Designing a minibinder for a streptococcal S24 family peptidase

The target is an S24 family peptidase from Streptococcus.

Target sequence: KNEEETKINEVSEDIIQLYSYDYYDHPASAGTGQYLNDVRVERIELPVDIDADFVIPIKGDSMEPDYHDGDLVFIQTSVDLNNGVIGVFNYDGDAYIKQLVIDKEQAYLHSLNPAYKDMPITPETDFRIIGEVVDLYREG

Starting binder: SEEERSEEFRSQLDEIEANVENGKNPSQISELVRRAREKLEEGDIETAETNVTFLLIFSGPASQ

Co-folded model of the target and the binder:
């Protein structure tokens, strides 16, 4: 009895909250990762509220199986270095999304896809931490 | 002890910072030093240790 009228009225006011983020398409574009300083900043609206500084797309398969081409990752530009952090890094002129591995005597960028080689970080490397992946948005 | 580890990390950060202009990546190293000091002040010794470890690798040895 009390289900008939109440249920119908509850559906009529669904509102999807959208949240706006800076979006950069080219950190994953083919080794030209310095474009963050030189490209148009786009805006993207997503139905999730993530405390992040910007959003970028995953391009390619180097972080498979955990990340798929086209995934949107949320980046926080903090510089906290935790072993195993997934982040966005400049490495000798190109930007990469990789896992940072730090042990007692070496550091390197690691691809989760085993088909890719580790990328050592040394005093001679032009290396910059852009930020940490703090969340993921995948449609479907 | 954690106090002894914290003082060792501060000493290493002091040395790294004193030599930052002699190496590559001075602005990035300076920022990482600043962050490691913040973690020490917050009492997050494990994160501070990771930052110092990376800095020792990335900045190279202290001035020879």
């Amino acid at each position: 009895k009390n289900e008939e009228e109440t249920k119908i009225n509850e559906v009529s006011e669904d509102i999807i909250q959208l949240y706006s983020y800076d979006y950069y398409d080219h950190p994953a574009s083919a080794g030209t990762g310095q474009y963050l300083n030189d490209v148009r900043v786009e805006r993207i609206e997503l139905p999730v509220d993530i405390d992040a500084d910007f959003v970028i797309p995953i391009k390619g398969d180097s972080m498979e199986p955990d990340y798929h081409d086209g995934d949107l990752v949320f980046i926080q530009t903090s510089v906290d270095l935790n072993n195993g952090v997934i982040g966005v890094f400049n490495y000798d002129g190109d930007a990469y999304i990789k896992q940072l591995v730090i042990d007692k005597e070496q550091a390197y960028l690691h691809s989760l896809n085993p088909a890719y080689k580790d990328m050592p970080i040394t005093p001679e490397t032009d290396f910059r931490i852009i930020g940490e992946v703090v969340d993921l948005y995948r449609e479907g | 002890s954690e106090e002894e580890r914290s003082e060792e990390f501060r000493s290493q950060l002091d040395e790294i910072e004193a030599n930052v202009e002699n190496g590559k990546n001075p602005s990035q190293i300076s920022e990482l030093v600043r962050r490691a000091r913040e973690k020490l002040e917050e009492g997050d010794i494990e994160t501070a240790e990771t930052n110092v470890t990376f800095l020792l690798i990335f900045s190279g040895p202290a001035s020879q």

All structures and effects on binding described here come from computer prediction, and none is a laboratory measurement.

1. What does Ile57→Ala + Gly60→Glu do to the starting binder, our first template? It is expected to hurt badly. Ile57, on helix 3, rests against the target's Glu105, Gln106 and Ala107, while loop residue Gly60 grazes target Pro123. The variant cannot be placed reliably on the target. Alanine may give up useful packing, and glutamate may be repelled by this acidic region.

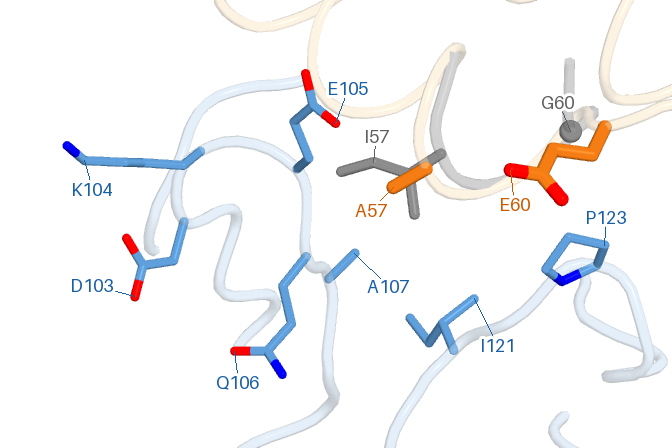
Ile57→Ala + Gly60→Glu near target Glu105, Ala107 and Pro123, with old side chains gray, new ones orange and target residues blue. The close-ups each come from a single predicted structure, whose polar contacts are dashed; only those that persist from model to model count as bonds in the text.

2. How does Lys39→Gly + Glu49→Gln fare? This pair is also expected to do great harm, and its bound position is uncertain. The template's Lys39, on helix 2, forms a salt bridge with target Asp80, whereas Glu49 has no lasting partner. Glycine is the likelier culprit, since it removes the charge and tends to destabilize helices.

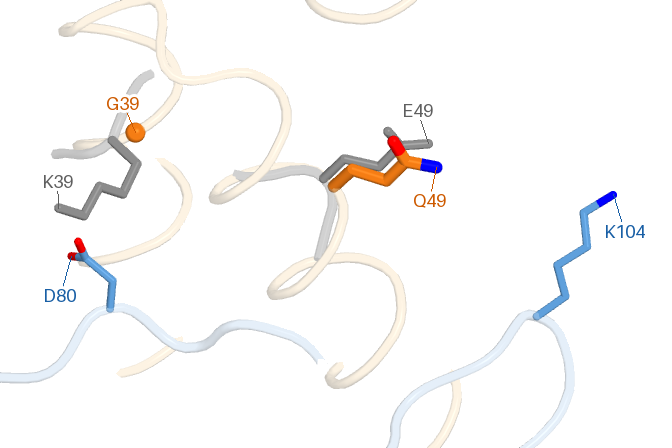
Lys39→Gly + Glu49→Gln, shown with target Asp80 and Lys104.

3. Does Glu31→Gln + Phe58→Val change anything? Little difference is expected, so the template stays. Binder position 31 has no steady contact either way. Phe58 lies against target Ile121 and Phe127, while the smaller valine only brushes Ile121 and Pro123. Contacts shift elsewhere too, and gains such as a hydrogen bond from binder Asn25 to the target's Phe127 backbone may offset the losses.

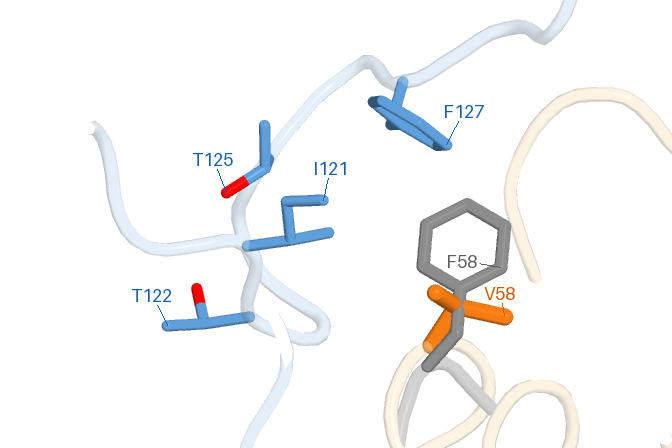
Phe58→Val beside target Ile121 and Phe127.

4. What about Lys24→His + Thr53→Leu? It is expected to be roughly neutral and is not kept. In the binder's loop, histidine trades Lys24's salt bridge with target Glu124 for packing against Pro123 and Glu124. On helix 3, Thr53 meets target Ile102 and Lys104, while leucine only skims Ile102. Neither the salt bridge nor threonine's fit appears essential.

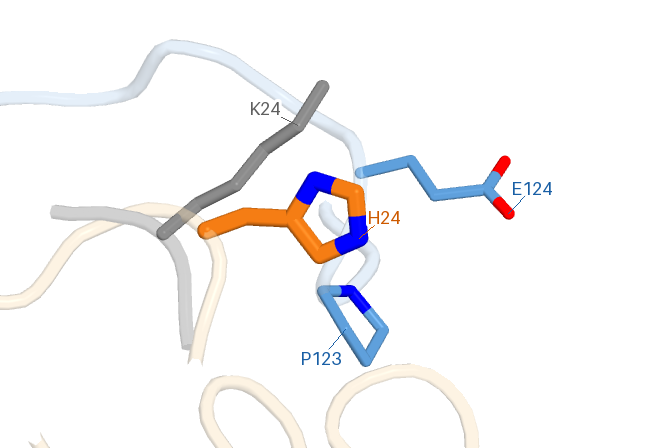
Lys24→His beside target Pro123 and Glu124.

5. What follows from Asn51→Met + Phe54→Tyr? These helix 3 substitutions are expected to hurt severely. Methionine keeps asparagine's contact with target Leu81. Phe54 nestles among the target's Leu81, Ile102, Ala107, Ile121 and Phe127, but tyrosine loses Ala107 and Ile121, and binder Lys24 loses its salt bridge. A polar hydroxyl plausibly suits this hydrophobic patch poorly, though methionine may share the blame.

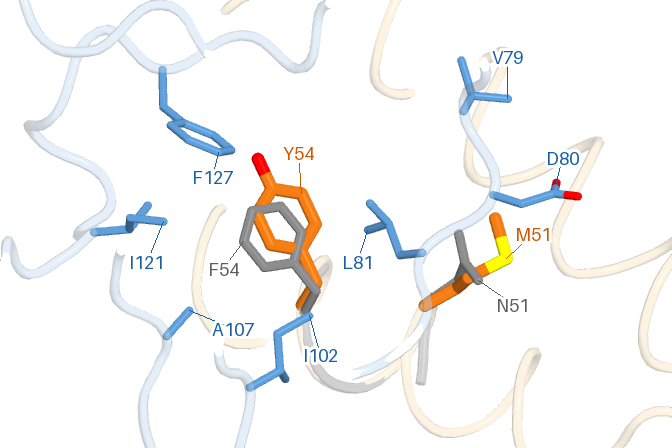
Asn51→Met + Phe54→Tyr among target Leu81, Ile102, Ala107, Ile121 and Phe127.

6. And Lys24→Met + Thr53→Leu? The expected harm is large. Methionine lies against target Asp126 in place of lysine's bridge to Glu124, and leucine keeps target Lys104 but loses Ile102. Only position 24 differs from step 4, so methionine accounts for the gap between those variants. This acidic target loop seems to prefer a polar partner.

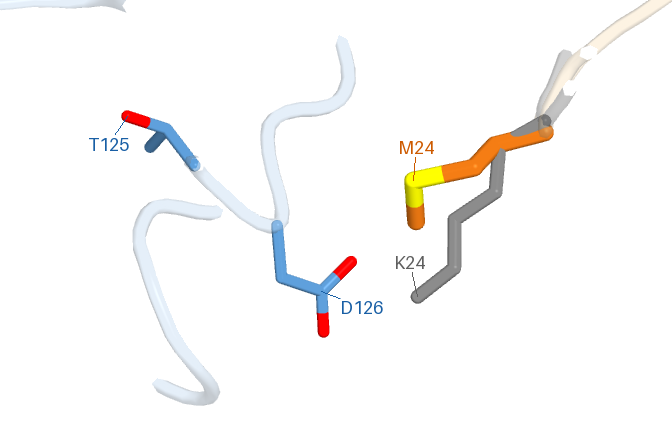
Lys24→Met near target Thr125 and Asp126, with the old binder overlaid on the new pose.

7. How does the template respond to Phe54→Ile + Phe58→Arg? The change is expected to hurt greatly. Both binder rings cover hydrophobic target residues, including Ile121 and Phe127, and the variant has no dependable placement. Isoleucine probably fills less of the patch, while arginine brings a charge that is costly to bury.

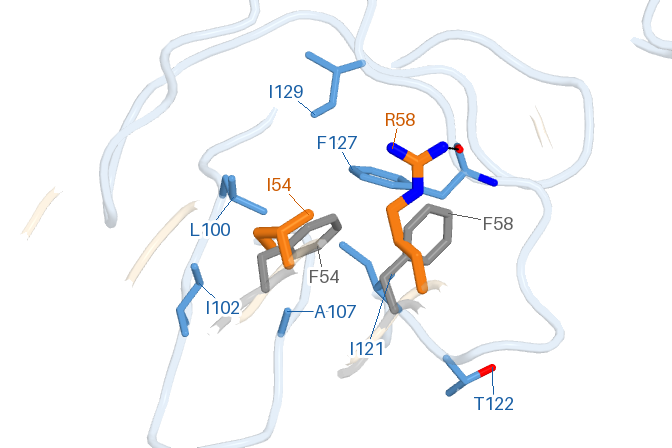
Phe54→Ile + Phe58→Arg with target Leu100, Ile102, Ile121 and Phe127.

8. What comes of Ile16→Val + Asn51→Thr? It is expected to help, and both substitutions enter the template. Position 16, on helix 1, has no steady target contact before or after, and Thr51 touches target Leu81 more lightly than asparagine does. Binder Gln28 gains a hydrogen bond to the target's Phe127 backbone as Lys24 loses its salt bridge. The binder may be settling differently, but the substituted residues' own contacts do not explain the gain.

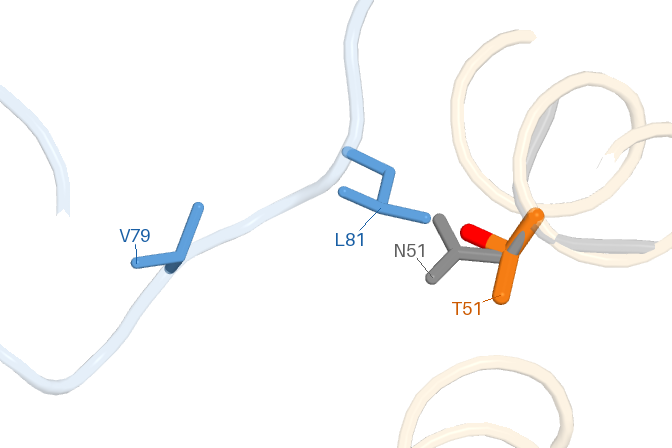
Asn51→Thr beside target Val79 and Leu81.

9. Where does Phe58→Leu + Ser59→Thr lead? This step is expected to help as well and is carried forward. Leucine exchanges the ring's packing against target Ile121 and Phe127 for light contact with Ile121 and Pro123, and position 59 remains without a steady partner. Elsewhere, binder Phe54 reaches target Leu100, Thr51 settles against target Leu81, and Lys24 meets target Thr125. A smaller hydrophobic residue at 58 may let the rest seat better, though its effect is not isolated.

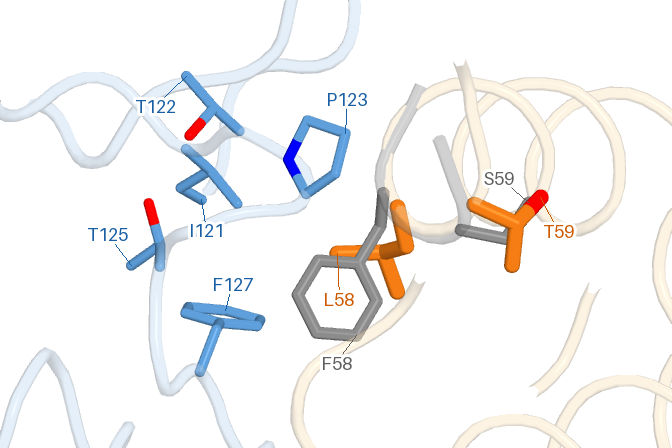
Phe58→Leu + Ser59→Thr near target Ile121, Pro123 and Phe127.

10. What is the effect of Asn25→Tyr + Gln28→Phe + Ile57→Val? Together they are expected to hurt sharply. Gln28, on helix 2, hydrogen bonds to the backbone of target Phe127 and Ile129, whereas phenylalanine can only lean against Phe127. Tyrosine loses Asn25's light contacts, valine keeps just a faint touch on target Ala107 and Pro123, and binder Lys24 leaves the target loop from Glu124 to Asp126. Lost hydrogen bonds and looser packing may both contribute.

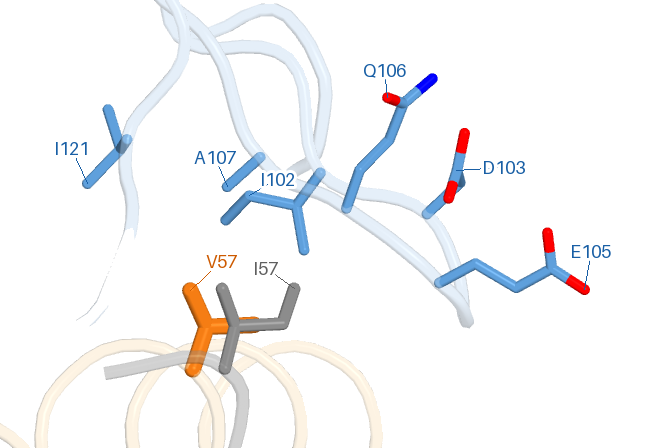
Ile57→Val beside target Glu105, Gln106 and Ala107.

11. How does Arg35→Lys + Thr47→Ile compare? It is expected neither to help nor to hurt, leaving the template unchanged. Arg35, on helix 2, hydrogen bonds to target Ser78 and pairs with Asp80, while lysine here bonds to the target's Val79 backbone. On helix 3, isoleucine presses more firmly than threonine against target Asp80, and binder Thr50 gains target Ile102. The added packing may balance the lost salt bridge.

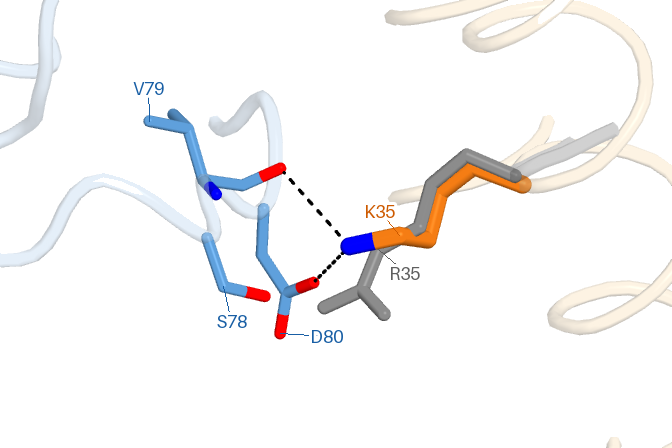
Arg35→Lys with target Ser78, Val79 and Asp80.

12. What happens with Ser27→Glu + Gln28→Thr + Gly60→Lys? The trio is expected to help and joins the template. Binder position 27 has no steady contact in either form. Thr28 keeps the backbone hydrogen bond to target Phe127 but not the one to Ile129, and binder Thr51 loses its packing with target Leu81. Where glycine merely grazes target Pro123, Lys60 makes a salt bridge and a backbone hydrogen bond with Glu105. That charge pairing is a plausible, unproven source of the gain.

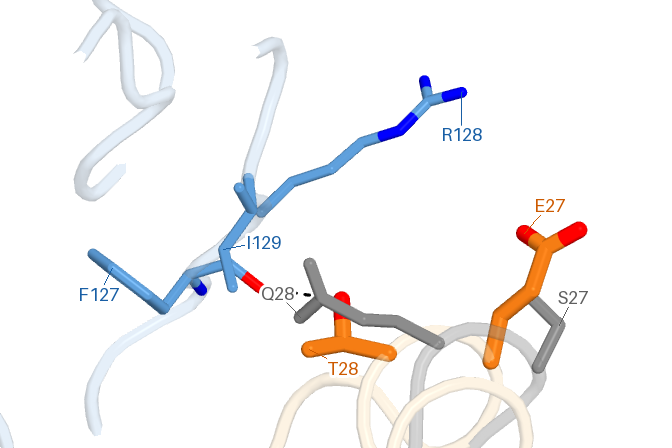
Ser27→Glu + Gln28→Thr near target Phe127, Arg128 and Ile129.

13. What does Lys24→Tyr + Asn25→Ile bring? It is expected to hurt a great deal. In the template, Lys24 shares a backbone-to-backbone hydrogen bond with target Pro123 and lies along Glu124, Thr125 and Asp126, while Asn25 hydrogen bonds to target Asp126. Neither replacement holds a steady contact. As in step 6, greasier side chains seem ill suited to this polar loop.

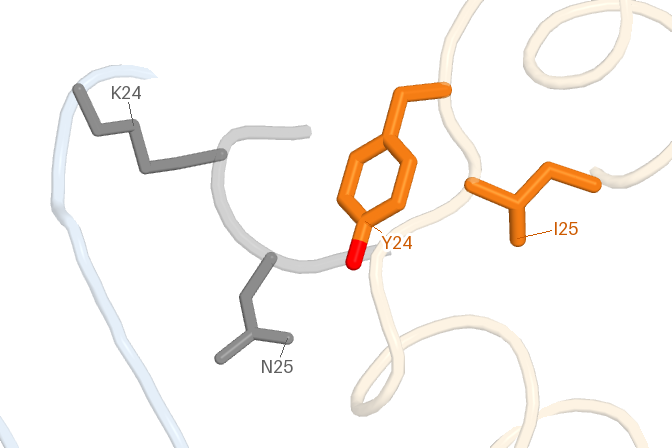
Lys24→Tyr + Asn25→Ile with the old binder overlaid on the new pose and no target residue near enough to draw.

14. Would Ile57→Val + Leu58→Val help or hurt? It is expected to hurt. Val57 retains target Glu105, Gln106 and Ala107 and adds Lys104, and Val58 rests against target Ile121, which leucine only brushes. The losses lie elsewhere: binder Asn25 gives up its bond to target Asp126, and Phe54 slips off target Leu100. Shortening both side chains may shift the binder, and valine is also a poor helix former.

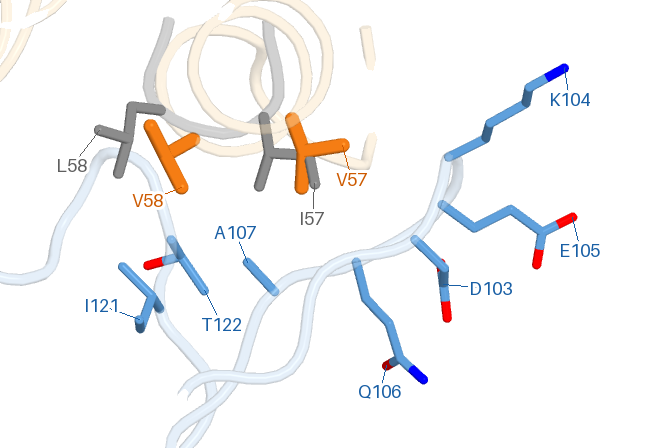
Ile57→Val + Leu58→Val near target Lys104, Glu105, Ala107 and Ile121.

15. How does Thr47→Lys + Thr59→Met turn out? It too is expected to hurt, so the template stands. Lysine replaces threonine's light contacts with a salt bridge to target Asp80, position 59 still grazes target Pro123, and binder Asn25 moves its hydrogen bond from target Asp126 to the Thr125 backbone. The contacts give no clear cause, but a new salt bridge evidently does not guarantee a gain.

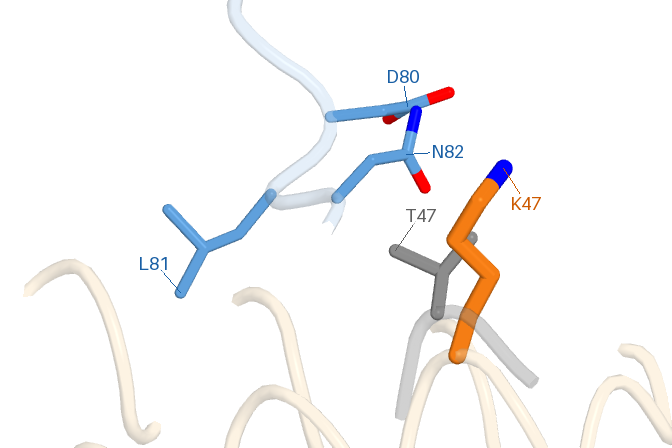
Thr47→Lys beside target Asp80, Leu81 and Asn82.

16. What about Arg35→Lys + Pro61→Leu? This pair is expected to help and is kept. Lysine preserves the salt bridge with target Asp80 but drops the bond to Ser78, and loop position 61 has no steady contact either way. Binder Lys60 gains contact with target Pro123 and a salt bridge with Glu124, while Ile57 loses target Ala107. Since Arg35→Lys is part of a neutral pair in step 11, removing proline may matter by freeing the loop, although the templates differ.

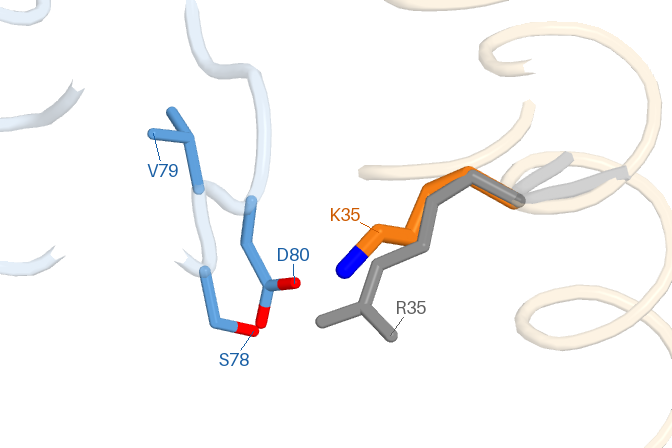
Arg35→Lys beside target Ser78, Val79 and Asp80.

The best design is the one from step 16, which is predicted to be a far better binder than the start. It carries Ile16→Val + Ser27→Glu + Gln28→Thr + Arg35→Lys + Asn51→Thr + Phe58→Leu + Ser59→Thr + Gly60→Lys + Pro61→Leu, and its interface is modelled with confidence.

Final binder: SEEERSEEFRSQLDEVEANVENGKNPETISELVRKAREKLEEGDIETAETTVTFLLILTKLASQ

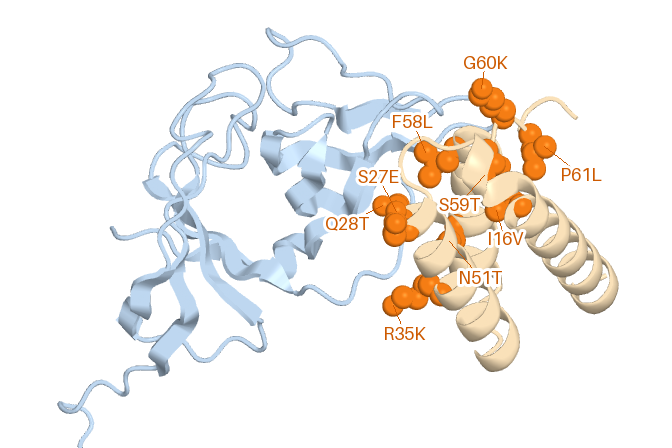
The final complex, with the target pale blue, the binder pale orange and side chains that differ from the start as orange spheres.

The predictions favor a hydrophobic center built on binder Phe54, which covers target Leu81, Leu100, Ile102, Ala107, Ile121 and Phe127, with binder Leu32 adding contact to target Leu81 and Ile129. They favor isoleucine at 57, while position 58 needs no ring and accepts leucine.

Around that center, they favor polar and positive binder residues. Lys24 and Asn25 follow the target loop from Pro123 to Asp126, and Thr28 hydrogen bonds to the target's Phe127 backbone. Lys35 and Lys39 pair with target Asp80, and Lys60 reaches a target glutamate.

The changes to avoid, mostly judged from combined substitutions, are replacing Phe54, shortening Ile57, putting glycine at 39 or a charge at 58, and placing large hydrophobic side chains at 24, 25 or 28.